Student: How does a small helical binder cover a site where greasy side chains lie among glycine-rich loops and an arginine? It has to bury hydrocarbon without stranding polar groups.

The target is a PRC-barrel domain containing protein: MTAIVRVDLGLHAAELANQPIIVNGEELGRTRGAVTDVEVGPGWSIIVLGHGWDQTAPARFHAYDHDIVEVSADRFEEGVVPGGGLLGGRFALHVTHPQPTPPDPEAPA

The starting minibinder has 63 residues: SLEAYRAALEEQKAKLTAAFRKELEAEPEEYSEADPEELVSNYAKTAQHTVDYLVEEYKKANQ

Modelled complex:
């Protein structure tokens, strides 16, 4: 049972080309063009792109079984790096999943 | 040295992981269905991947 993380780099595709896609410490694939899909297990996960000192900052996301979670990159202006060093970089990742579901109606029945 | 470099990276990983844990503990209600220990573990695994990469790069530079 898996979900898809769709890494959509948009205008940053060239700058973030061929970067490892790391989810929960495992390289699941590499960015190729503007859009790259990798399979992930359902549940809460941590994602970064890249290796070492030039990786992106991390993002957390939730995926339901058979879900598609969209992740995009946005450049920090003026070189601001929220984590700085380890798990920080020139890009932030944004989860654009339509519903990182706040659980208020967790019992719809 | 390699040992000192690794120790510094492991210390940074521990600090970042502890900060992440505190962040989750401060705001759990938005994602209350998440297991905070599982998220912290996944964060630490992701940081460990970077630590391992940086250690290997250091070894190459000093070999």
């Amino acid at each position: 049972m898996t979900a898809i993380v769709r890494v959509d780099l948009g205008l940053h595709a060239a700058e973030l080309a061929n970067q490892p896609i790391i989810v929960n410490g495992e390289e699941l694939g590499r960015t190729r063009g503007a859009v790259t899909d990798v399979e992930v297990g359902p549940g809460w996960s941590i994602i970064v792109l890249g290796h070492g000192w030039d990786q992106t900052a991390p993002a957390r996301f939730h995926a339901y079984d058979h879900d598609i979670v969209e992740v995009s990159a946005d450049r920090f202006e003026e070189g601001v790096v929220p984590g700085g060093g380890l798990l920080g970089g020139r890009f932030a990742l944004h989860v654009t999943h339509p519903q990182p579901t706040p659980p208020d109606p967790e019992a719809p029945a | 040295s390699l040992e000192a470099y690794r120790a510094a990276l492991e210390e940074q990983k521990a600090k970042l992981t502890a900060a992440f844990r505190k962040e989750l503990e401060a705001e759990p209600e938005e994602y209350s269905e998440a297991d905070p220990e599982e998220l912290v573990s996944n964060y630490a695994k992701t940081a460990q991947h970077t630590v391992d990469y940086l250690v290997e790069e250091y070894k190459k530079a000093n070999q």

Tutor: Each step makes replacements in the template, the best design so far. All structures and outcomes here are model predictions, untested by experiment.

Student: The first step is N42P+Y43F+T46Q+A47D, in helix 2. Binder N42 and T46 hydrogen-bond to the target backbone at W44 and G25, while Y43 and A47 touch target L87. Does the variant retain less affinity?

Tutor: Yes, far less is predicted, and no reliable pose emerges. Proline may disrupt the helix, and aspartate may put a charge against leucine, but their effects cannot be separated.

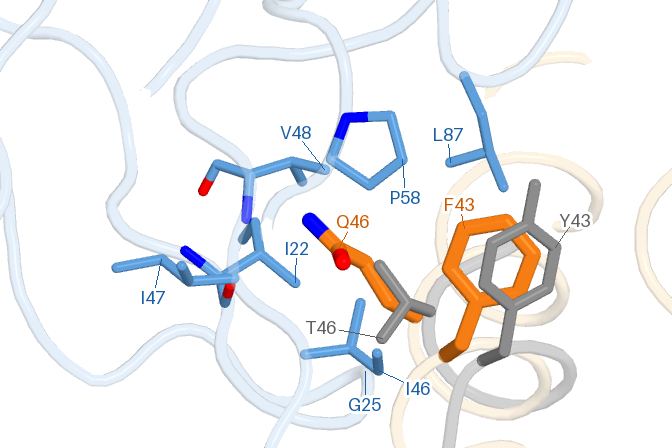
T46Q and Y43F are laid onto the earlier pose, with old side chains gray, new ones orange and target residues, including G25, I46, V48 and L87, blue. Dashes in these pictures mark polar contacts in a single prediction; the text follows the consensus of the predictions, so the two can differ.

Student: P36R replaces a helix 2 proline with no steady target contact. Is the binder better or worse?

Tutor: Better, by prediction, and it becomes the template. The arginine makes no steady contact either, but binder D35 and E38 take over from A34 against target W44, with D35 adding a hydrogen bond. Removing proline may let this part of the helix settle differently.

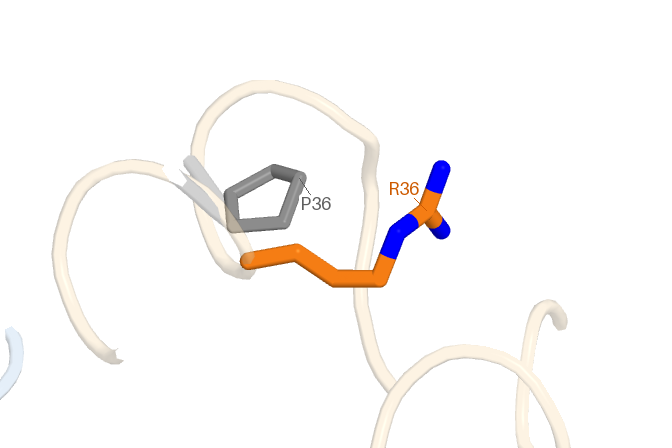
P36R is shown, with no target residue close enough to draw.

Student: How does E11A, at a helix 1 position off the interface, affect the thermodynamic favourability of binding?

Tutor: It is essentially unaffected in the model, so the template stays. Alanine also lacks a target partner, and the charge seems dispensable.

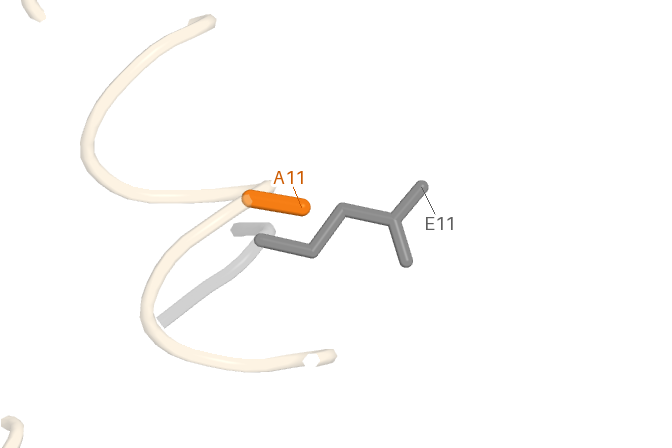
E11A appears without any nearby target residue.

Student: In L16V+Y43F+T46H+A47F, binder L16, Y43 and A47 all start against target L87, and T46 bonds to target G25. Would the variant lose grip?

Tutor: Yes, its predicted grip loosens greatly. Binder H46 bonds to target Q55 instead, V16 only grazes target L86, and F43 loses target L87. Binder F47 meets target L86 while T50 and V51 lose it, suggesting that the ring crowds a close fit.

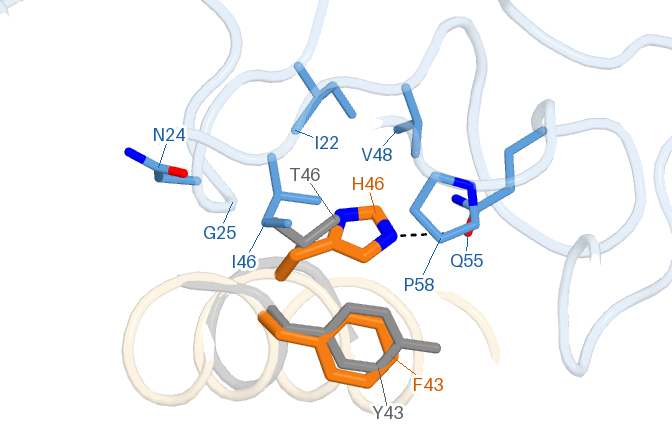
T46H and Y43F are shown with target G25, I46, V48 and Q55.

Student: Binder F20, in helix 1, rests on target I46 and R60. Does F20I retain less affinity?

Tutor: Yes, it is predicted to retain less. Isoleucine holds neither contact, and binder Q12 and L16 lose target L86. The shorter, branched side chain probably cannot span the gap that the ring fills.

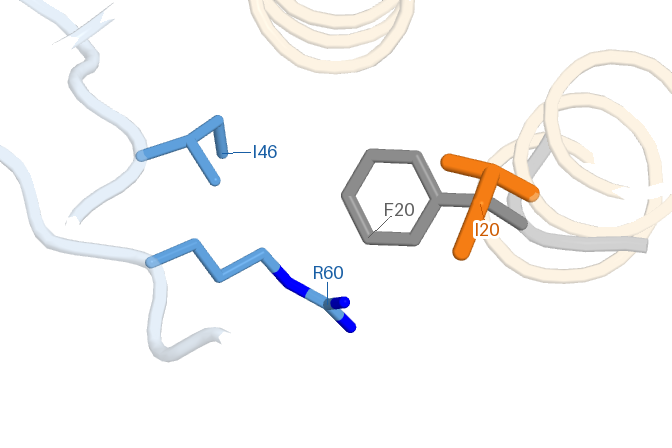
F20I is shown with target I46 and R60.

Student: Next is E23D+Y31A+E38Q+A47R. Binder E23 forms a salt bridge with target R60, loop residue Y31 touches target R60 and W44, E38 bonds to the latter's backbone, and A47 meets target L87. Better binder or worse?

Tutor: Worse, as modelled. Binder D23, A31 and Q38 have no steady contacts, although R47 bonds to the target backbone at G83 and G85. Those bonds apparently cannot repay the losses.

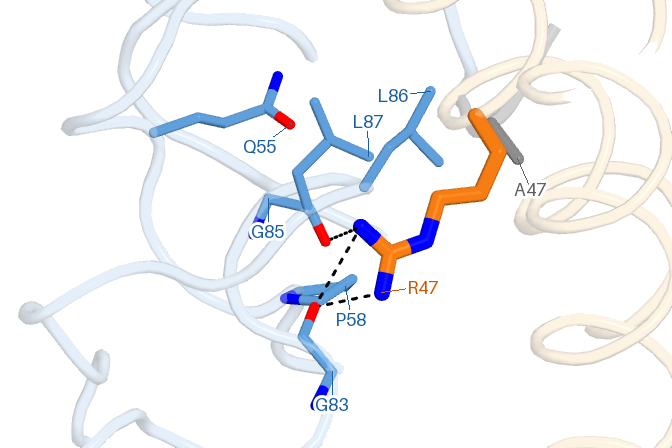
A47R is shown with target P58, G83, G85 and L87.

Student: What does Y5L+E38Y+N42H+L54H do to the favourability of binding? Binder Y5 grazes target W53, L54 lies on target G52 and W53, and E38 and N42 bond to the backbone of target W44.

Tutor: It drops sharply in the prediction. Binder Y38, H42 and H54 keep the old packing partners, but both backbone bonds vanish and L5 has no steady contact. The lost bonds are a plausible cause, though no replacement is isolated.

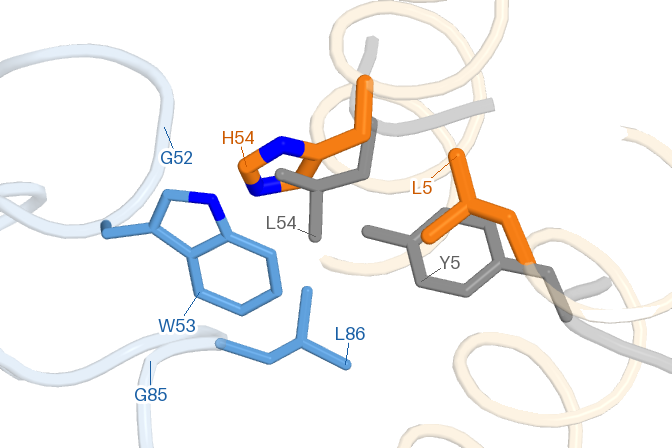
L54H and Y5L appear with target G52, W53, G85 and L86.

Student: Binder E37, in helix 2, has no lasting target contact. Would E37D loosen the grip?

Tutor: No, the expected grip is about the same, and the template stays. Aspartate keeps the charge and likewise stays off the target.

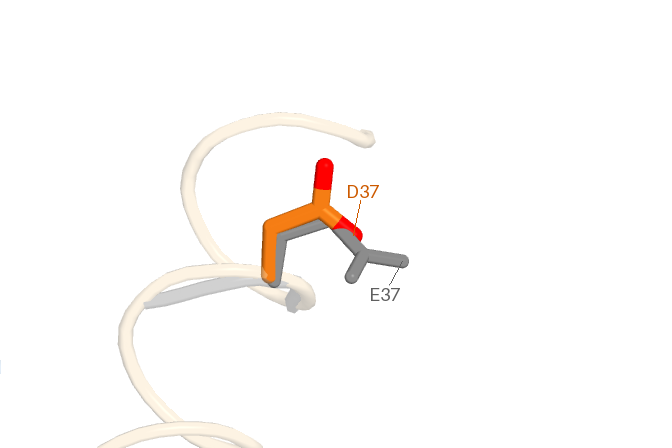
E37D is shown, with the target too distant to draw.

Student: E3R+E11A+K15R+D52N changes three positions in helix 1 and one in helix 2, none steadily touching the target. Does it retain less affinity?

Tutor: No, it is predicted to hold more, and all four enter the template. The new residues also stay off the target, but binder Q12 gains a hydrogen bond to the backbone of target G83. Shedding negative charge might suit this acidic target, though the contacts do not establish that.

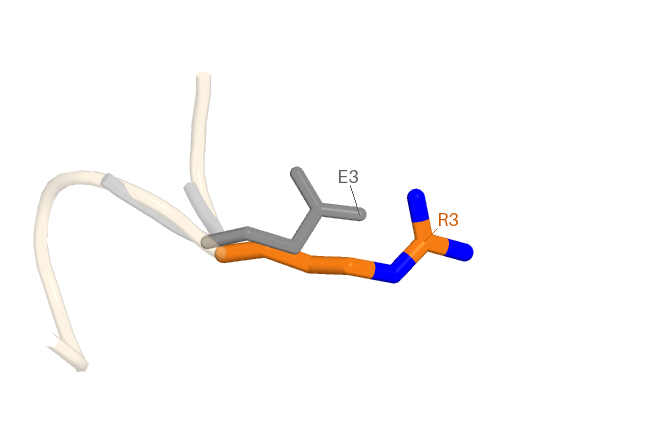
E3R appears with no target residue within drawing range.

Student: Does F20Y, adding a hydroxyl to the ring against target I46 and R60, make a better or worse binder?

Tutor: Neither; predicted binding is comparable, so F20 stays. Tyrosine still lies on target I46 and hydrogen-bonds to R60. Alongside F20I, this suggests that an aromatic ring's reach matters here.

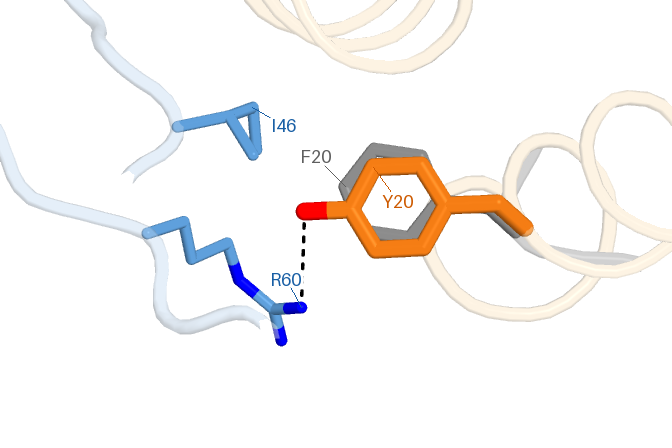
F20Y is shown beside target I46 and R60.

Student: Consider L9M+E38M+N42H+A47F. Binder L9 brushes target W53 and L86, E38 and N42 bond to target W44, and A47 touches target L87. How does favourability respond?

Tutor: The computed favourability goes down. Binder M9 reaches target L87, F47 meets target P58, G85 and L86, and H42 keeps the backbone bond this time. However, binder M38 cannot make glutamate's bond, and Q12 loses its bond to target G83. Extra greasy contact seems not to compensate.

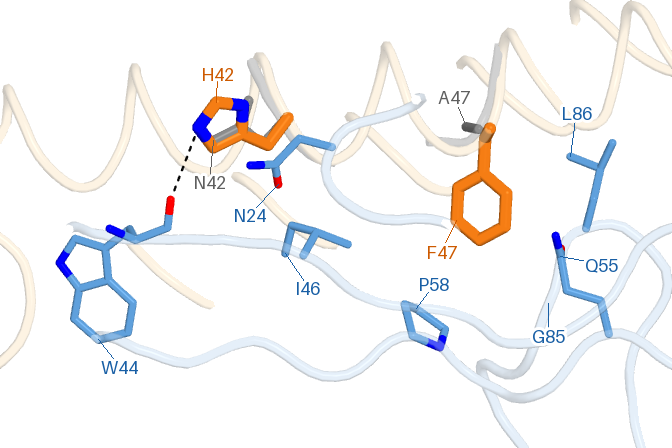
N42H and A47F are shown with target N24, W44, I46, P58 and L86.

Student: Would F20L+E23K+L39Y+A47S lose grip? Binder F20, E23 and L39 surround target R60, L39 also touches target W44 and I46, and A47 meets target L87.

Tutor: Yes, the predicted grip is far looser, with no trustworthy pose from which to read contacts. Lysine may repel target R60, and tyrosine may overfill the leucine's space.

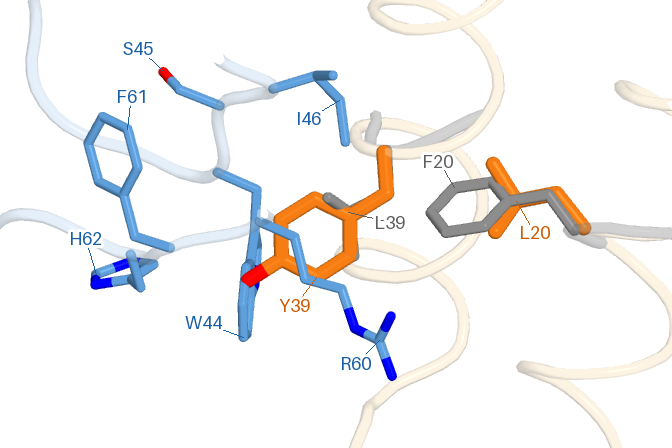
L39Y and F20L are laid onto the earlier pose near target W44, S45, I46 and R60.

Student: In F20Y+Y31E+H49F+V51M, binder F20 and Y31 start against target R60, H49 against target I22 and G25, and V51 against target L86. Is less affinity retained?

Tutor: Yes, far less, by prediction. Binder E31 forms a salt bridge with target R60, but E23 loses its own, and E38 leaves target W44. Binder F49 adds target E27 and H51, while M51 only skims target L86. Since F20Y alone is tolerated, the other replacements or their combination probably cause the loss.

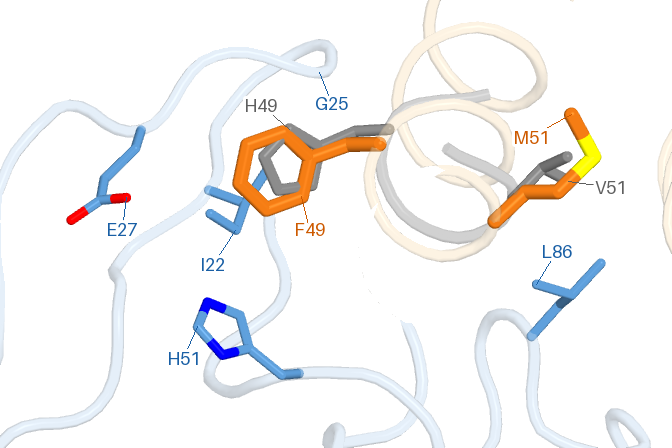
H49F and V51M appear with target I22, G25, E27, H51 and L86.

Student: L9F enlarges the helix 1 leucine that brushes target W53 and L86. Is that better or worse?

Tutor: Neither in the model, and the template keeps L9. The ring settles on target L86 while binder Y53 loses target G52, perhaps an even trade.

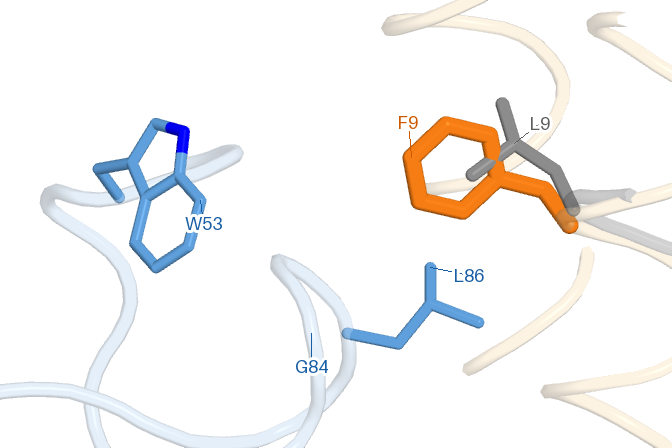
L9F is shown with target W53, G84 and L86.

Student: How does L9Y+F20M+Y31N+T50Y affect favourability? Binder L9 brushes target W53, F20 and Y31 flank target R60, and T50 bonds to target Q55 while touching L86.

Tutor: It falls steeply in the prediction, and the pose shifts. Binder Y9, M20 and N31 lack steady contacts, and Y50 lies on target G52 without the hydrogen bond. Losing two rings while enlarging a closely fitted threonine likely unseats the helices.

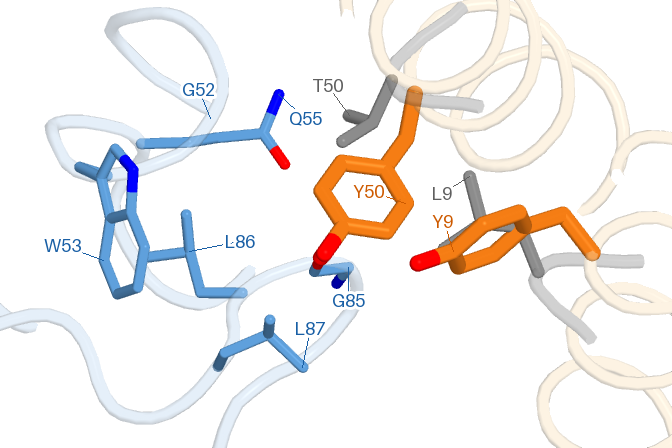
T50Y and L9Y are shown with target G52, W53, Q55 and L86.

Student: Binder Y53, late in helix 2, covers target H51 and G52. Would Y53W lose grip?

Tutor: No, the modelled grip stays about the same, and tyrosine is kept. Tryptophan covers the same two residues, so either flat ring seems adequate.

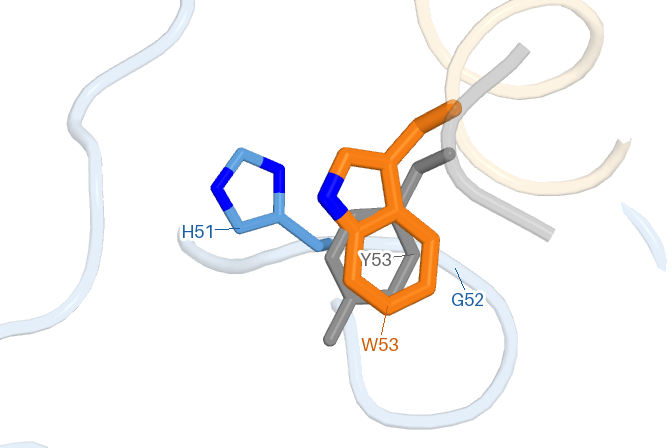
Binder replacement Y53W appears beside target H51 and G52.

Student: L16N puts a polar group where helix 1 leans on target L86. Does it retain less affinity?

Tutor: No, predicted affinity is about the same, and the template is unchanged. Asparagine hydrogen-bonds to the target backbone at G83 and L86, which plausibly offsets the lost hydrophobic contact.

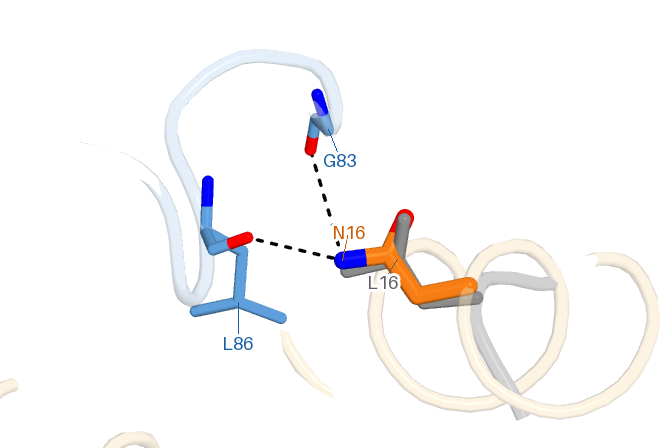
L16N is shown with target G83 and L86.

Student: N52D restores the original aspartate at a helix 2 position off the interface. Better binder or worse?

Tutor: Neither, as computed, so N52 stays. Aspartate makes no steady contact, and binder Y53 and L54 lose target G52 at little apparent cost. With E11A also neutral alone, the earlier joint gain may owe more to E3R, K15R or the combined charge change.

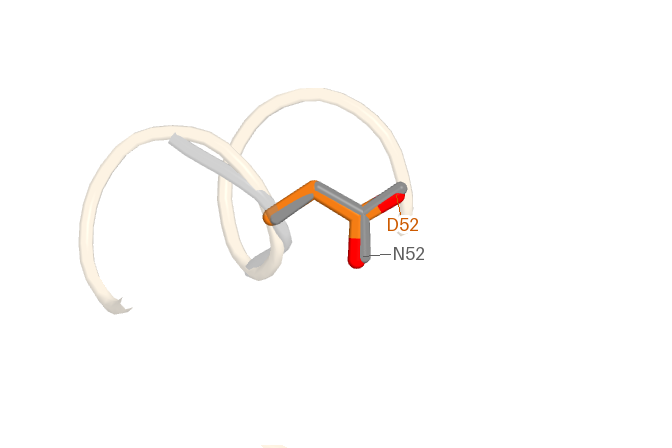
N52D is shown with no target residue near enough to include.

Student: Which design is best overall?

Tutor: The template carrying E3R+E11A+K15R+P36R+D52N, predicted to bind far better than the start, with a confidently modelled interface.

Its sequence is: SLRAYRAALEAQKARLTAAFRKELEAEPEEYSEADREELVSNYAKTAQHTVNYLVEEYKKANQ

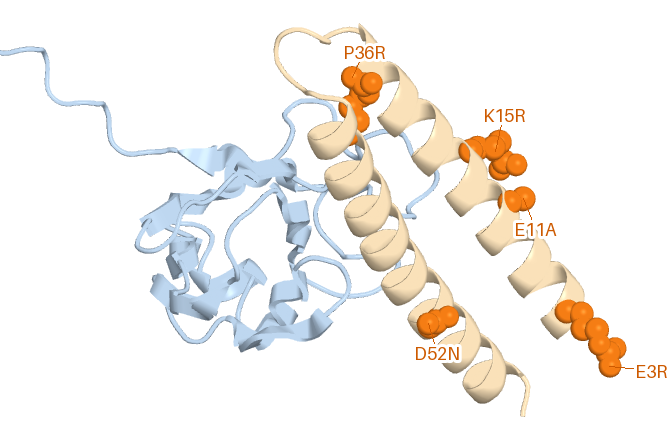
The whole final complex shows the target in pale blue, the binder in pale orange and side chains differing from the start as orange spheres.

Student: What does this target want from a binder?

Tutor: The predictions favor phenylalanine or tyrosine at binder position 20, against target I46 and R60. They also favor keeping acidic E23, aromatic Y31 and aliphatic L39 around that arginine. Along helix 2, they favor hydrogen-bonding side chains: D35, E38 and N42 for target W44, T46 for target G25, and T50 for target Q55. Binder Y43, small A47 and V51 cover target L86 and L87. Apart from position 20, these preferences rest on contacts and grouped replacements, so each is less certain.

Binder positions 9 and 53 accept larger rings, and position 16 accepts an amide that bonds to backbone. The predictions argue against isoleucine at 20 and, more tentatively, proline within helix 2, bulk or charge at 47, and giving up backbone hydrogen bonds. Both predicted gains come from positions without steady target contact, so the favored approach preserves the binding face while adjusting the early part of helix 2 and the surface charge.